The target is a DUF1794 domain-containing protein from Chitinophagaceae.

Target sequence: MKMSVLKPALIGIGLCISGALQAQQSTVKSAPWEKYAFLIGDWVGEGNGQPGQGTGYFSIRPDLDARILVRKNHTEYPATPKKAAFTHDDLMIIYADRPGELSKAIYMDNEDHTIHYTITFSDDQKTIVFTSTATEGGPAFRLSYTQLDAATLTLKFEIAPPGNPVVFNPYLEGKVHRKK

Starting minibinder sequence: MPLIASLRKFLDVKSKEEAQRLKDEFREDFPEFFIVPESASSNDPTRLTAAFFTSAANRLLGEDYKTPEEFERALAEFKRQVREYLAELERLER

The two are predicted to dock like this:
Amino acid sequence: MKMSVLKPALIGIGLCISGALQAQQSTVKSAPWEKYAFLIGDWVGEGNGQPGQGTGYFSIRPDLDARILVRKNHTEYPATPKKAAFTHDDLMIIYADRPGELSKAIYMDNEDHTIHYTITFSDDQKTIVFTSTATEGGPAFRLSYTQLDAATLTLKFEIAPPGNPVVFNPYLEGKVHRKK
Amino acid sequence: MPLIASLRKFLDVKSKEEAQRLKDEFREDFPEFFIVPESASSNDPTRLTAAFFTSAANRLLGEDYKTPEEFERALAEFKRQVREYLAELERLER
């Protein structure tokens, strides 16, 4: 895999914190997305131009007065001798069933897929793992984001066939860089 | 069916290097099976079976084997899975 090395963009996650700086340093409440902070921003992935490699970008931003996060993802796949060019778009909402830490996600795309995830965190809090619930003898999916540095994530997408035990196998891996 | 013919080649693989070359060829011939992670959740059973094959090949190729016997066991299990996927693809063709 060839990765373009991008310098870290100093696009601070500038939450508009009006008028609360002094008090919040002494009594700051955790935002429901606090453990997701390294994911917030605009991200650019690079396909290498090989068949089956797309190019794309996604954003993750707070919404609904910081009660959820929304991921919007756009990927373009160039034409190959066997297949016309096409575009993949998806949307994922990261939420909680009740007030508190965000713990679930729902994914939808322009290919009629819907995936329900539960979310877990690594002990060092540098990896966030989205694990689908198995449905009706279907596969399970696991999406992981790992922070490599302030401007770089790795992504890992895994698939598990129906079975007992459930065994996740690697399907796709890649790196994304924070847009300046 | 070109997909079935391509998977059958993996039944004769004897080394990790040979499996990698065949996977590279498979990716070139069927780029649509490497497009988006979530396409594996498709309602199309052929695409789903190809995704299972791709992930099984990734597992075989991504592991470090300490002994030749470990690799031979992984390769045998991989070939068992390939036969299962071939049977499914042949059933779907009917």

Every structure and every effect on binding described here is predicted by computation, not measured.

Round 1 makes the binder mutations D29N and F34K, and the result is predicted to bind worse than the starting design. N29 keeps the backbone hydrogen bond to target K82, and K34 rests against target Q53, whereas F34 only grazed target G52 and L172. The pose shifts, however, and binder P31, I35 and S41 lose their packing on target P51, F86 and F141, respectively, which may account for the decline.

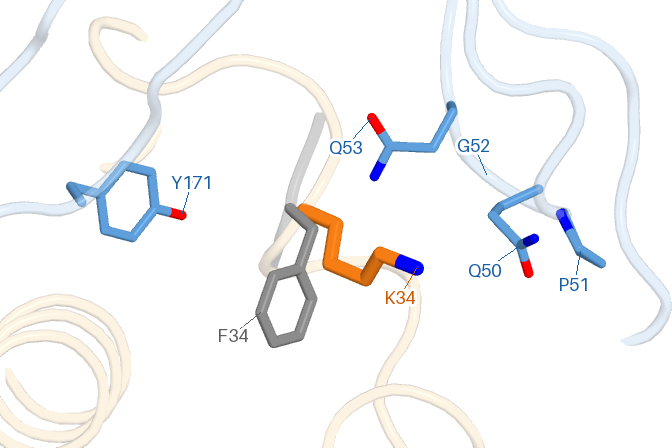
F34K near target P51, G52 and Q53, with the old side chain in gray, the new one in orange and target residues in blue. Only one of the repeated predictions is pictured each time, with dashes for its possible hydrogen bonds; the text counts only contacts that most of the models share.

Round 2 pairs F33M with N58Q and is predicted to be strongly deleterious. In the running best, the F33 backbone hydrogen-bonds to target Y171, and N58 bonds to the backbone of target P170 and Y171. A longer amide could miss those partners, but the variant has no reliable pose in which to check this.

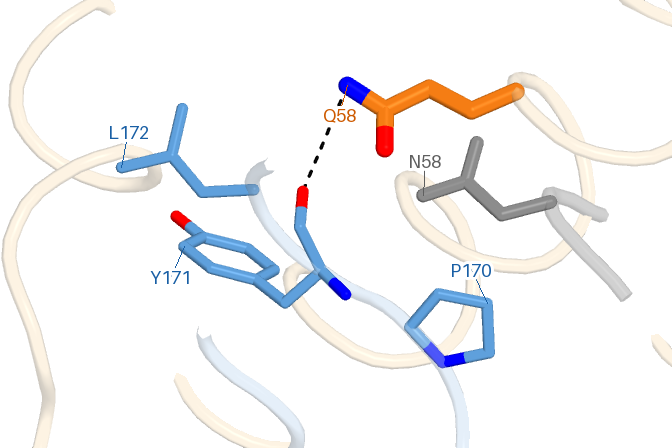
N58Q beside target P170, Y171 and L172.

In round 3, E38L with A51S is predicted to be neutral. Leucine removes a negative charge near target D90, but it also gives up the glutamate's packing on target Y107 and F157, so the effects may cancel. S51 lies against target Y171 just as alanine did.

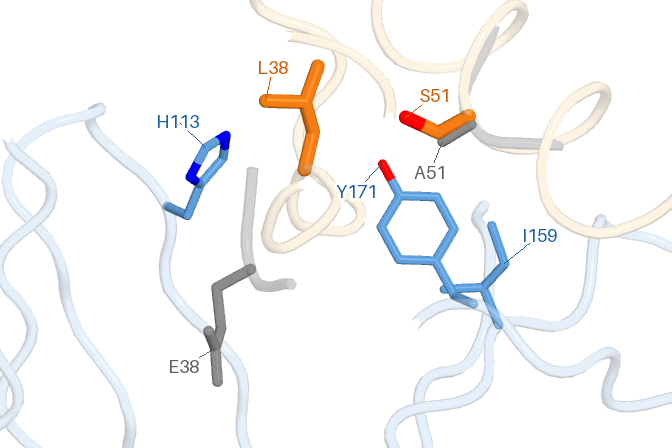
E38L and A51S with target H113, I159 and Y171, the old binder overlaid on the new pose.

With P31N and L48N, the round 4 design is predicted to bind worse. Binder P31 had packed against target P51 and T80, and binder L48 against target P139. Polar amides are plausibly poor substitutes at these nonpolar contacts, though the new pose is too uncertain to confirm it.

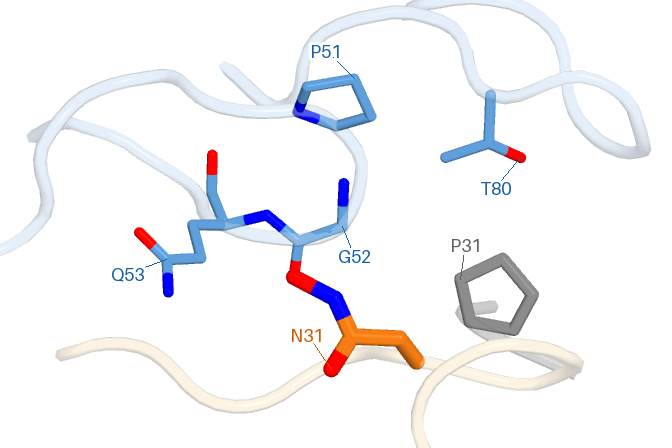
P31N near target P51, G52, Q53 and T80.

Round 5 introduces D29R and P31H, a combination predicted to be deleterious. H31 preserves the packing on target P51 and T80, but R29 loses the backbone hydrogen bond to target K82 and hardly reaches that residue. Placing a positive charge near the lysine may also be unfavorable.

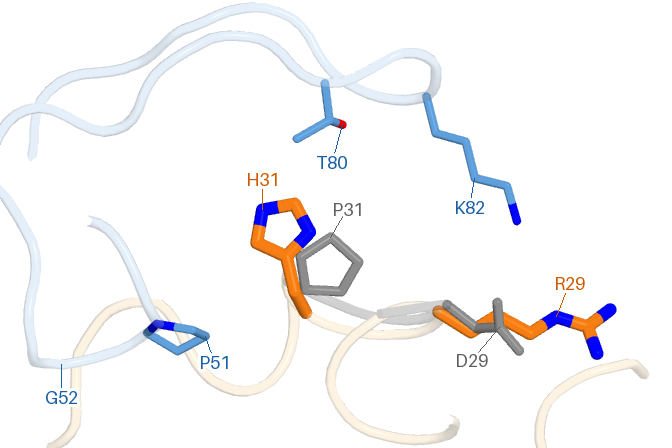
P31H and D29R with target P51, T80 and K82.

E32K and F34W, in round 6, are predicted to weaken binding. Binder E32 lay against target K83, so the charge reversal could create repulsion, while tryptophan adds bulk where F34 made little contact. No dependable pose emerges, leaving both explanations tentative.

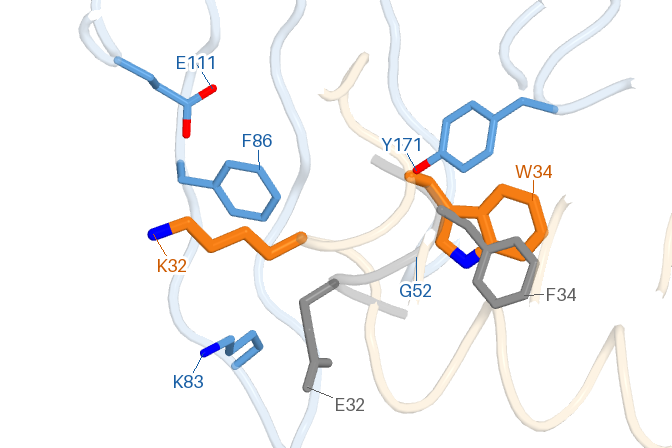
F34W and E32K among target G52, K83, F86 and Y171.

Round 7 combines E38M and F52I and is predicted to bind about as well as the running best. M38 removes the charge near target D90 and keeps contact with target Y107, though not F157. The smaller I52 reaches only target P161, where phenylalanine also covered P139, I159 and P162. Gains elsewhere, including a salt bridge from binder R47 to target E111, may offset these losses.

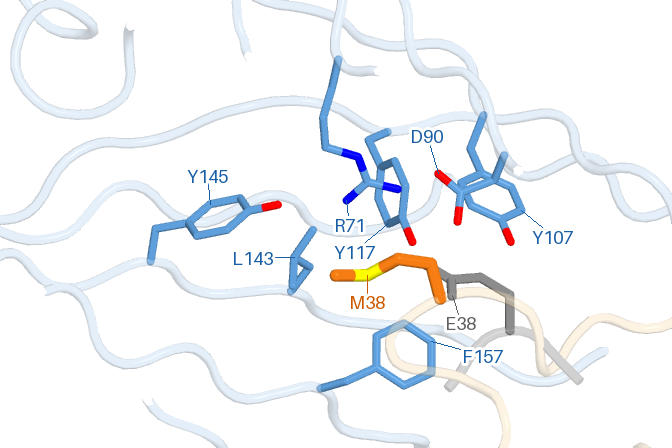
E38M near target R71, D90, Y107 and F157.

Round 8 brings in I35E and F52Y, and the design is predicted to bind much better. Like isoleucine, E35 packs on target Y77 and F86, but it also reaches target G52 and forms a salt bridge with K83. Y52 retains the ring's coverage of target P139, I159, P161 and P162, and binder R27 now settles against target Q50 and P51. The new charge pair is a likely contributor, although neither mutation is tested alone. Both enter the running best.

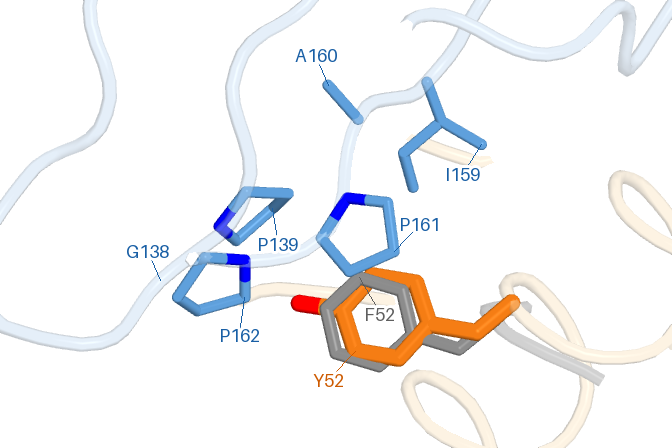
F52Y against target P139, I159, P161 and P162.

The round 9 mutations, S41A and T54I, are predicted to be beneficial. A41 keeps the contact with target F141 and adds one with H113, while I54 takes over threonine's place on target Y171. Each trades a hydroxyl-bearing side chain for a nonpolar one, which may suit these aromatic surfaces. Binder R47 also gains a hydrogen bond to target Y171, and both mutations are carried forward.

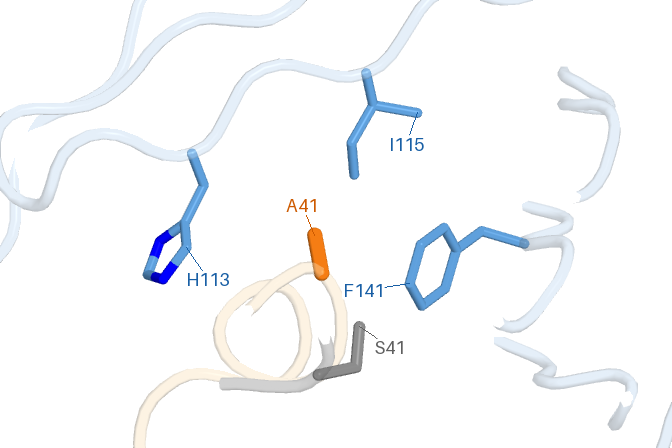
S41A with target H113, I115 and F141, the old binder overlaid on the new pose.

Round 10 tests P37Q with R47T and is predicted to bind worse. Proline fitted against target F157, Y171 and L172, whereas the polar glutamine makes only glancing contacts. T47 has no stable partner in place of arginine's hydrogen bond to target Y171, and binder R27 loses its bonds to target Q50 and P51.

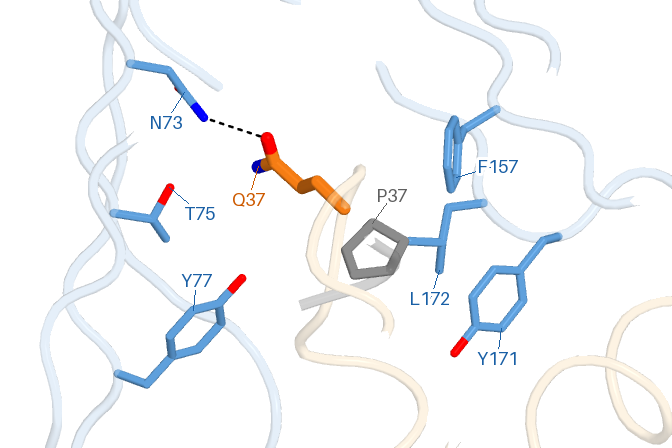
P37Q near target Y77, F157, Y171 and L172.

In round 11, R47I and N58M are predicted to be deleterious. I47 makes no lasting contact with the target. M58 still leans on target P170, but its side chain cannot reproduce asparagine's hydrogen bonds to the backbone of target P170 and Y171, a plausible cost.

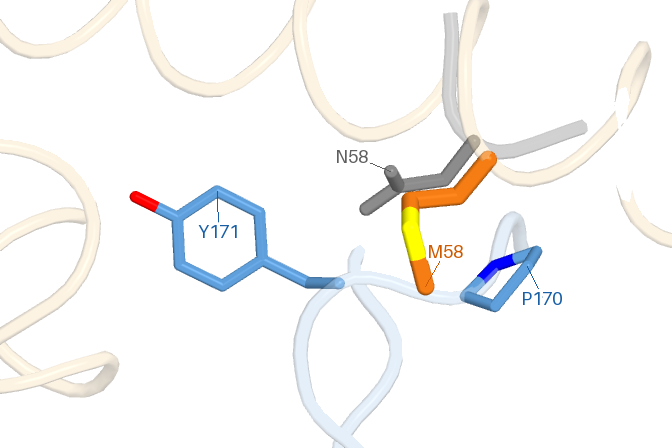
N58M beside target P170 and Y171.

Round 12, with E35R and P37L, yields a design predicted to bind worse. R35 still packs on target Y77 and F86, but the reversed charge cannot pair with target K83, and the backbone hydrogen bond to target Y77 disappears. L37 keeps only target F157 among proline's partners. Either loss could be responsible.

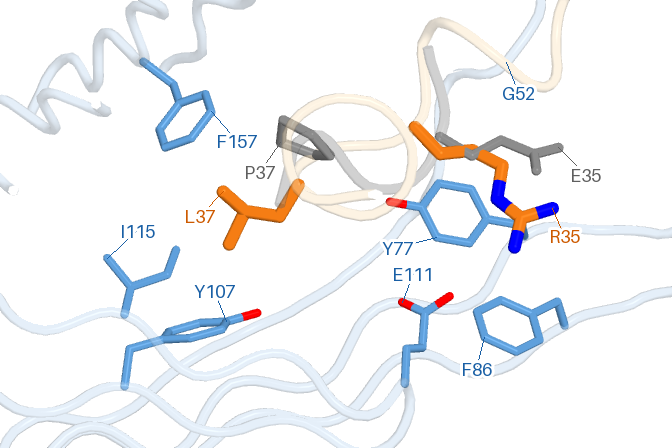
E35R and P37L with target Y77, F86 and F157.

V36F and R47H follow in round 13 and are predicted to improve binding. Valine, in a binder loop, touched target Y77 and H88; the larger phenylalanine keeps these and extends to target E111 and H113, probably filling the space more fully. Binder F34 also comes to rest on target L172. H47 merely brushes target Y171, which suggests that arginine's hydrogen bond there is dispensable. Both mutations join the running best.

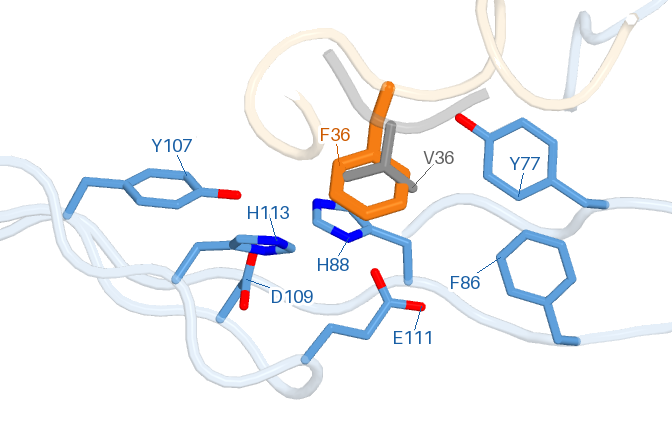
V36F among target Y77, H88, E111 and H113.

For round 14, L48G with N58S is predicted to be strongly deleterious. Glycine removes the side chain that covered target P139 and may also loosen the binder's helix. S58 stays against target P170 but loses the hydrogen bonds to the backbone of target P170 and Y171, presumably because it is too short.

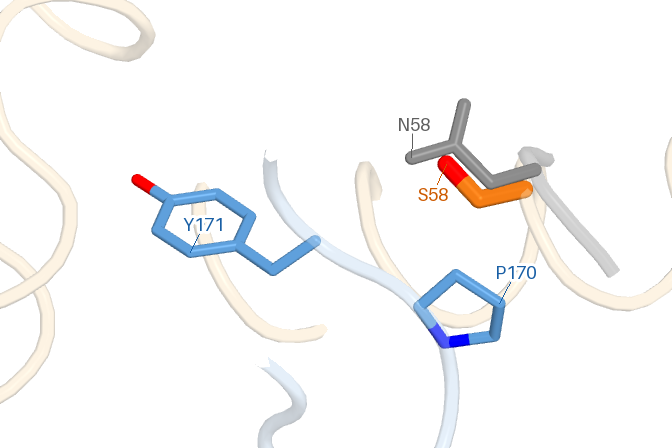
N58S beside target P170 and Y171.

Round 15 makes E35V and A41S, and the design is predicted to bind much worse. Valine retains packing on target Y77 but loses G52, F86 and the salt bridge to K83. S41 gains hydrogen bonding to target H113 while giving up I115, and binder R27 and E28 leave target P51. The new polar contact evidently does not make up for what is lost.

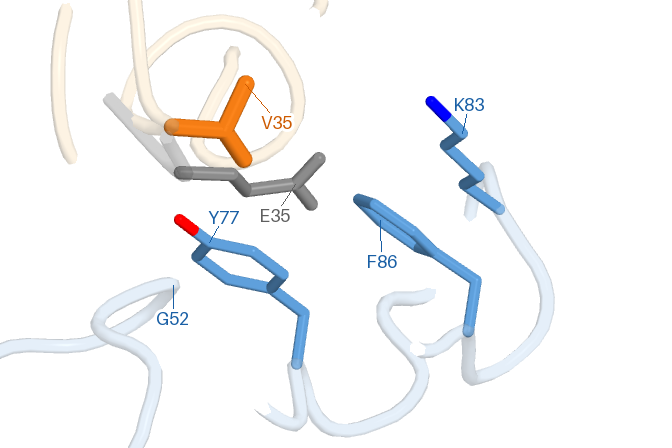
E35V with target G52, Y77, K83 and F86.

The pair in round 16, F34Q and E35W, is predicted to bind far worse than the running best. Q34 abandons phenylalanine's packing on target L172. W35 lies against target K83 and F86, but it forms no salt bridge and loses contact with target Y77. Binder R27 and E28 again lose contacts around target P51, so bulk appears to be no substitute for the glutamate's fit and charge.

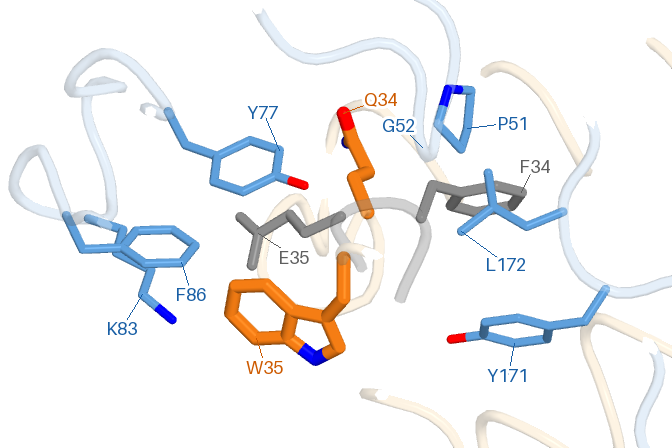
E35W and F34Q near target Y77, K83, F86 and L172.

Round 17 tries L48V and R59M, which together are predicted to be neutral. The smaller V48 still covers target P139. M59 exchanges arginine's hydrogen bond to target N169 for added packing on target P170, apparently an even trade. The running best is unchanged.

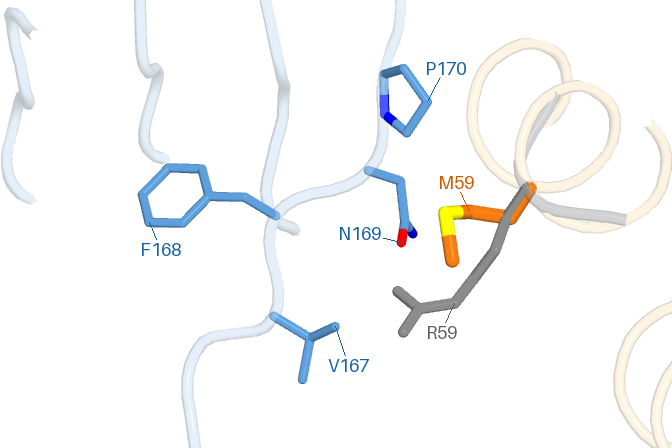
R59M beside target N169 and P170.

In round 18, E35M and P37F are predicted to be deleterious. M35 keeps the packing on target Y77 and F86 and the backbone bond to Y77, but lacks the salt bridge to target K83. F37 spreads across target L143, L155, F157, L172 and E173, and binder E38 gains a salt bridge to target R71. These additions seem to be outweighed, perhaps by the missing K83 pairing and by binder R27 leaving target Q50 and P51.

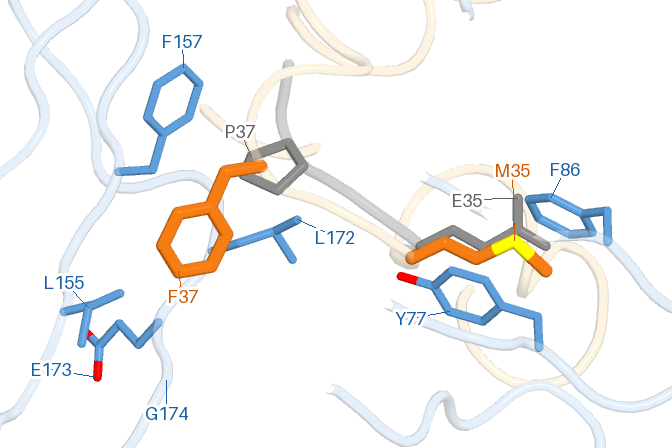
P37F and E35M with target Y77, F86, F157 and L172.

The best design overall comes from round 13. It carries I35E, V36F, S41A, R47H, F52Y and T54I, has a confidently modelled interface, and is predicted to bind much better than the starting design.

Final sequence: MPLIASLRKFLDVKSKEEAQRLKDEFREDFPEFFEFPESAASNDPTHLTAAYFISAANRLLGEDYKTPEEFERALAEFKRQVREYLAELERLER

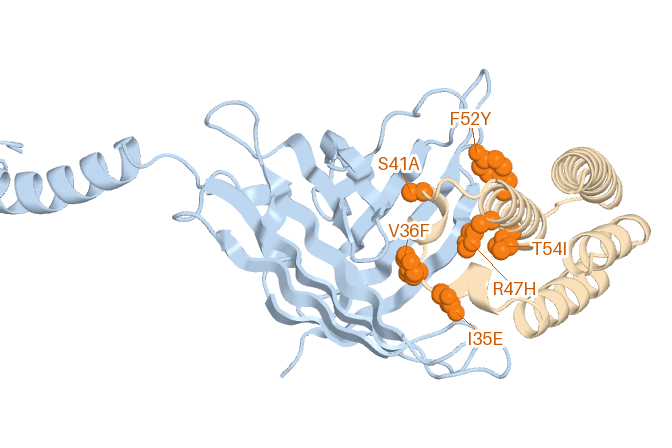
The final complex, with the target in pale blue, the binder in pale orange and side chains that differ from the start as orange spheres.

The predictions favor a binder that covers this target's aromatic and proline-rich surfaces and adds a few well-placed polar contacts. Because mutations come in pairs, the preferences at single positions are inferences. The most consistent is glutamate at binder position 35, packing on target Y77 and F86 and pairing with K83. Beside it, the favored residues are phenylalanine at 36 against target H88 and H113, proline at 37 against target F157 and L172, and alanine at 41 against target I115 and F141.

Along the binder helix that follows, the predictions favor a nonpolar side chain at 48 on target P139, an aromatic ring at 52 across target I159, P161 and P162, isoleucine at 54 on target Y171, and asparagine at 58 to bond with the backbone of target P170 and Y171. Binder positions 38, 51 and 59 appear more tolerant. The changes to avoid are replacing binder E35, P37 or N58, putting lysine or arginine near target K82 and K83, stripping the nonpolar side chain from binder position 48, and pulling binder R27 away from target Q50 and P51.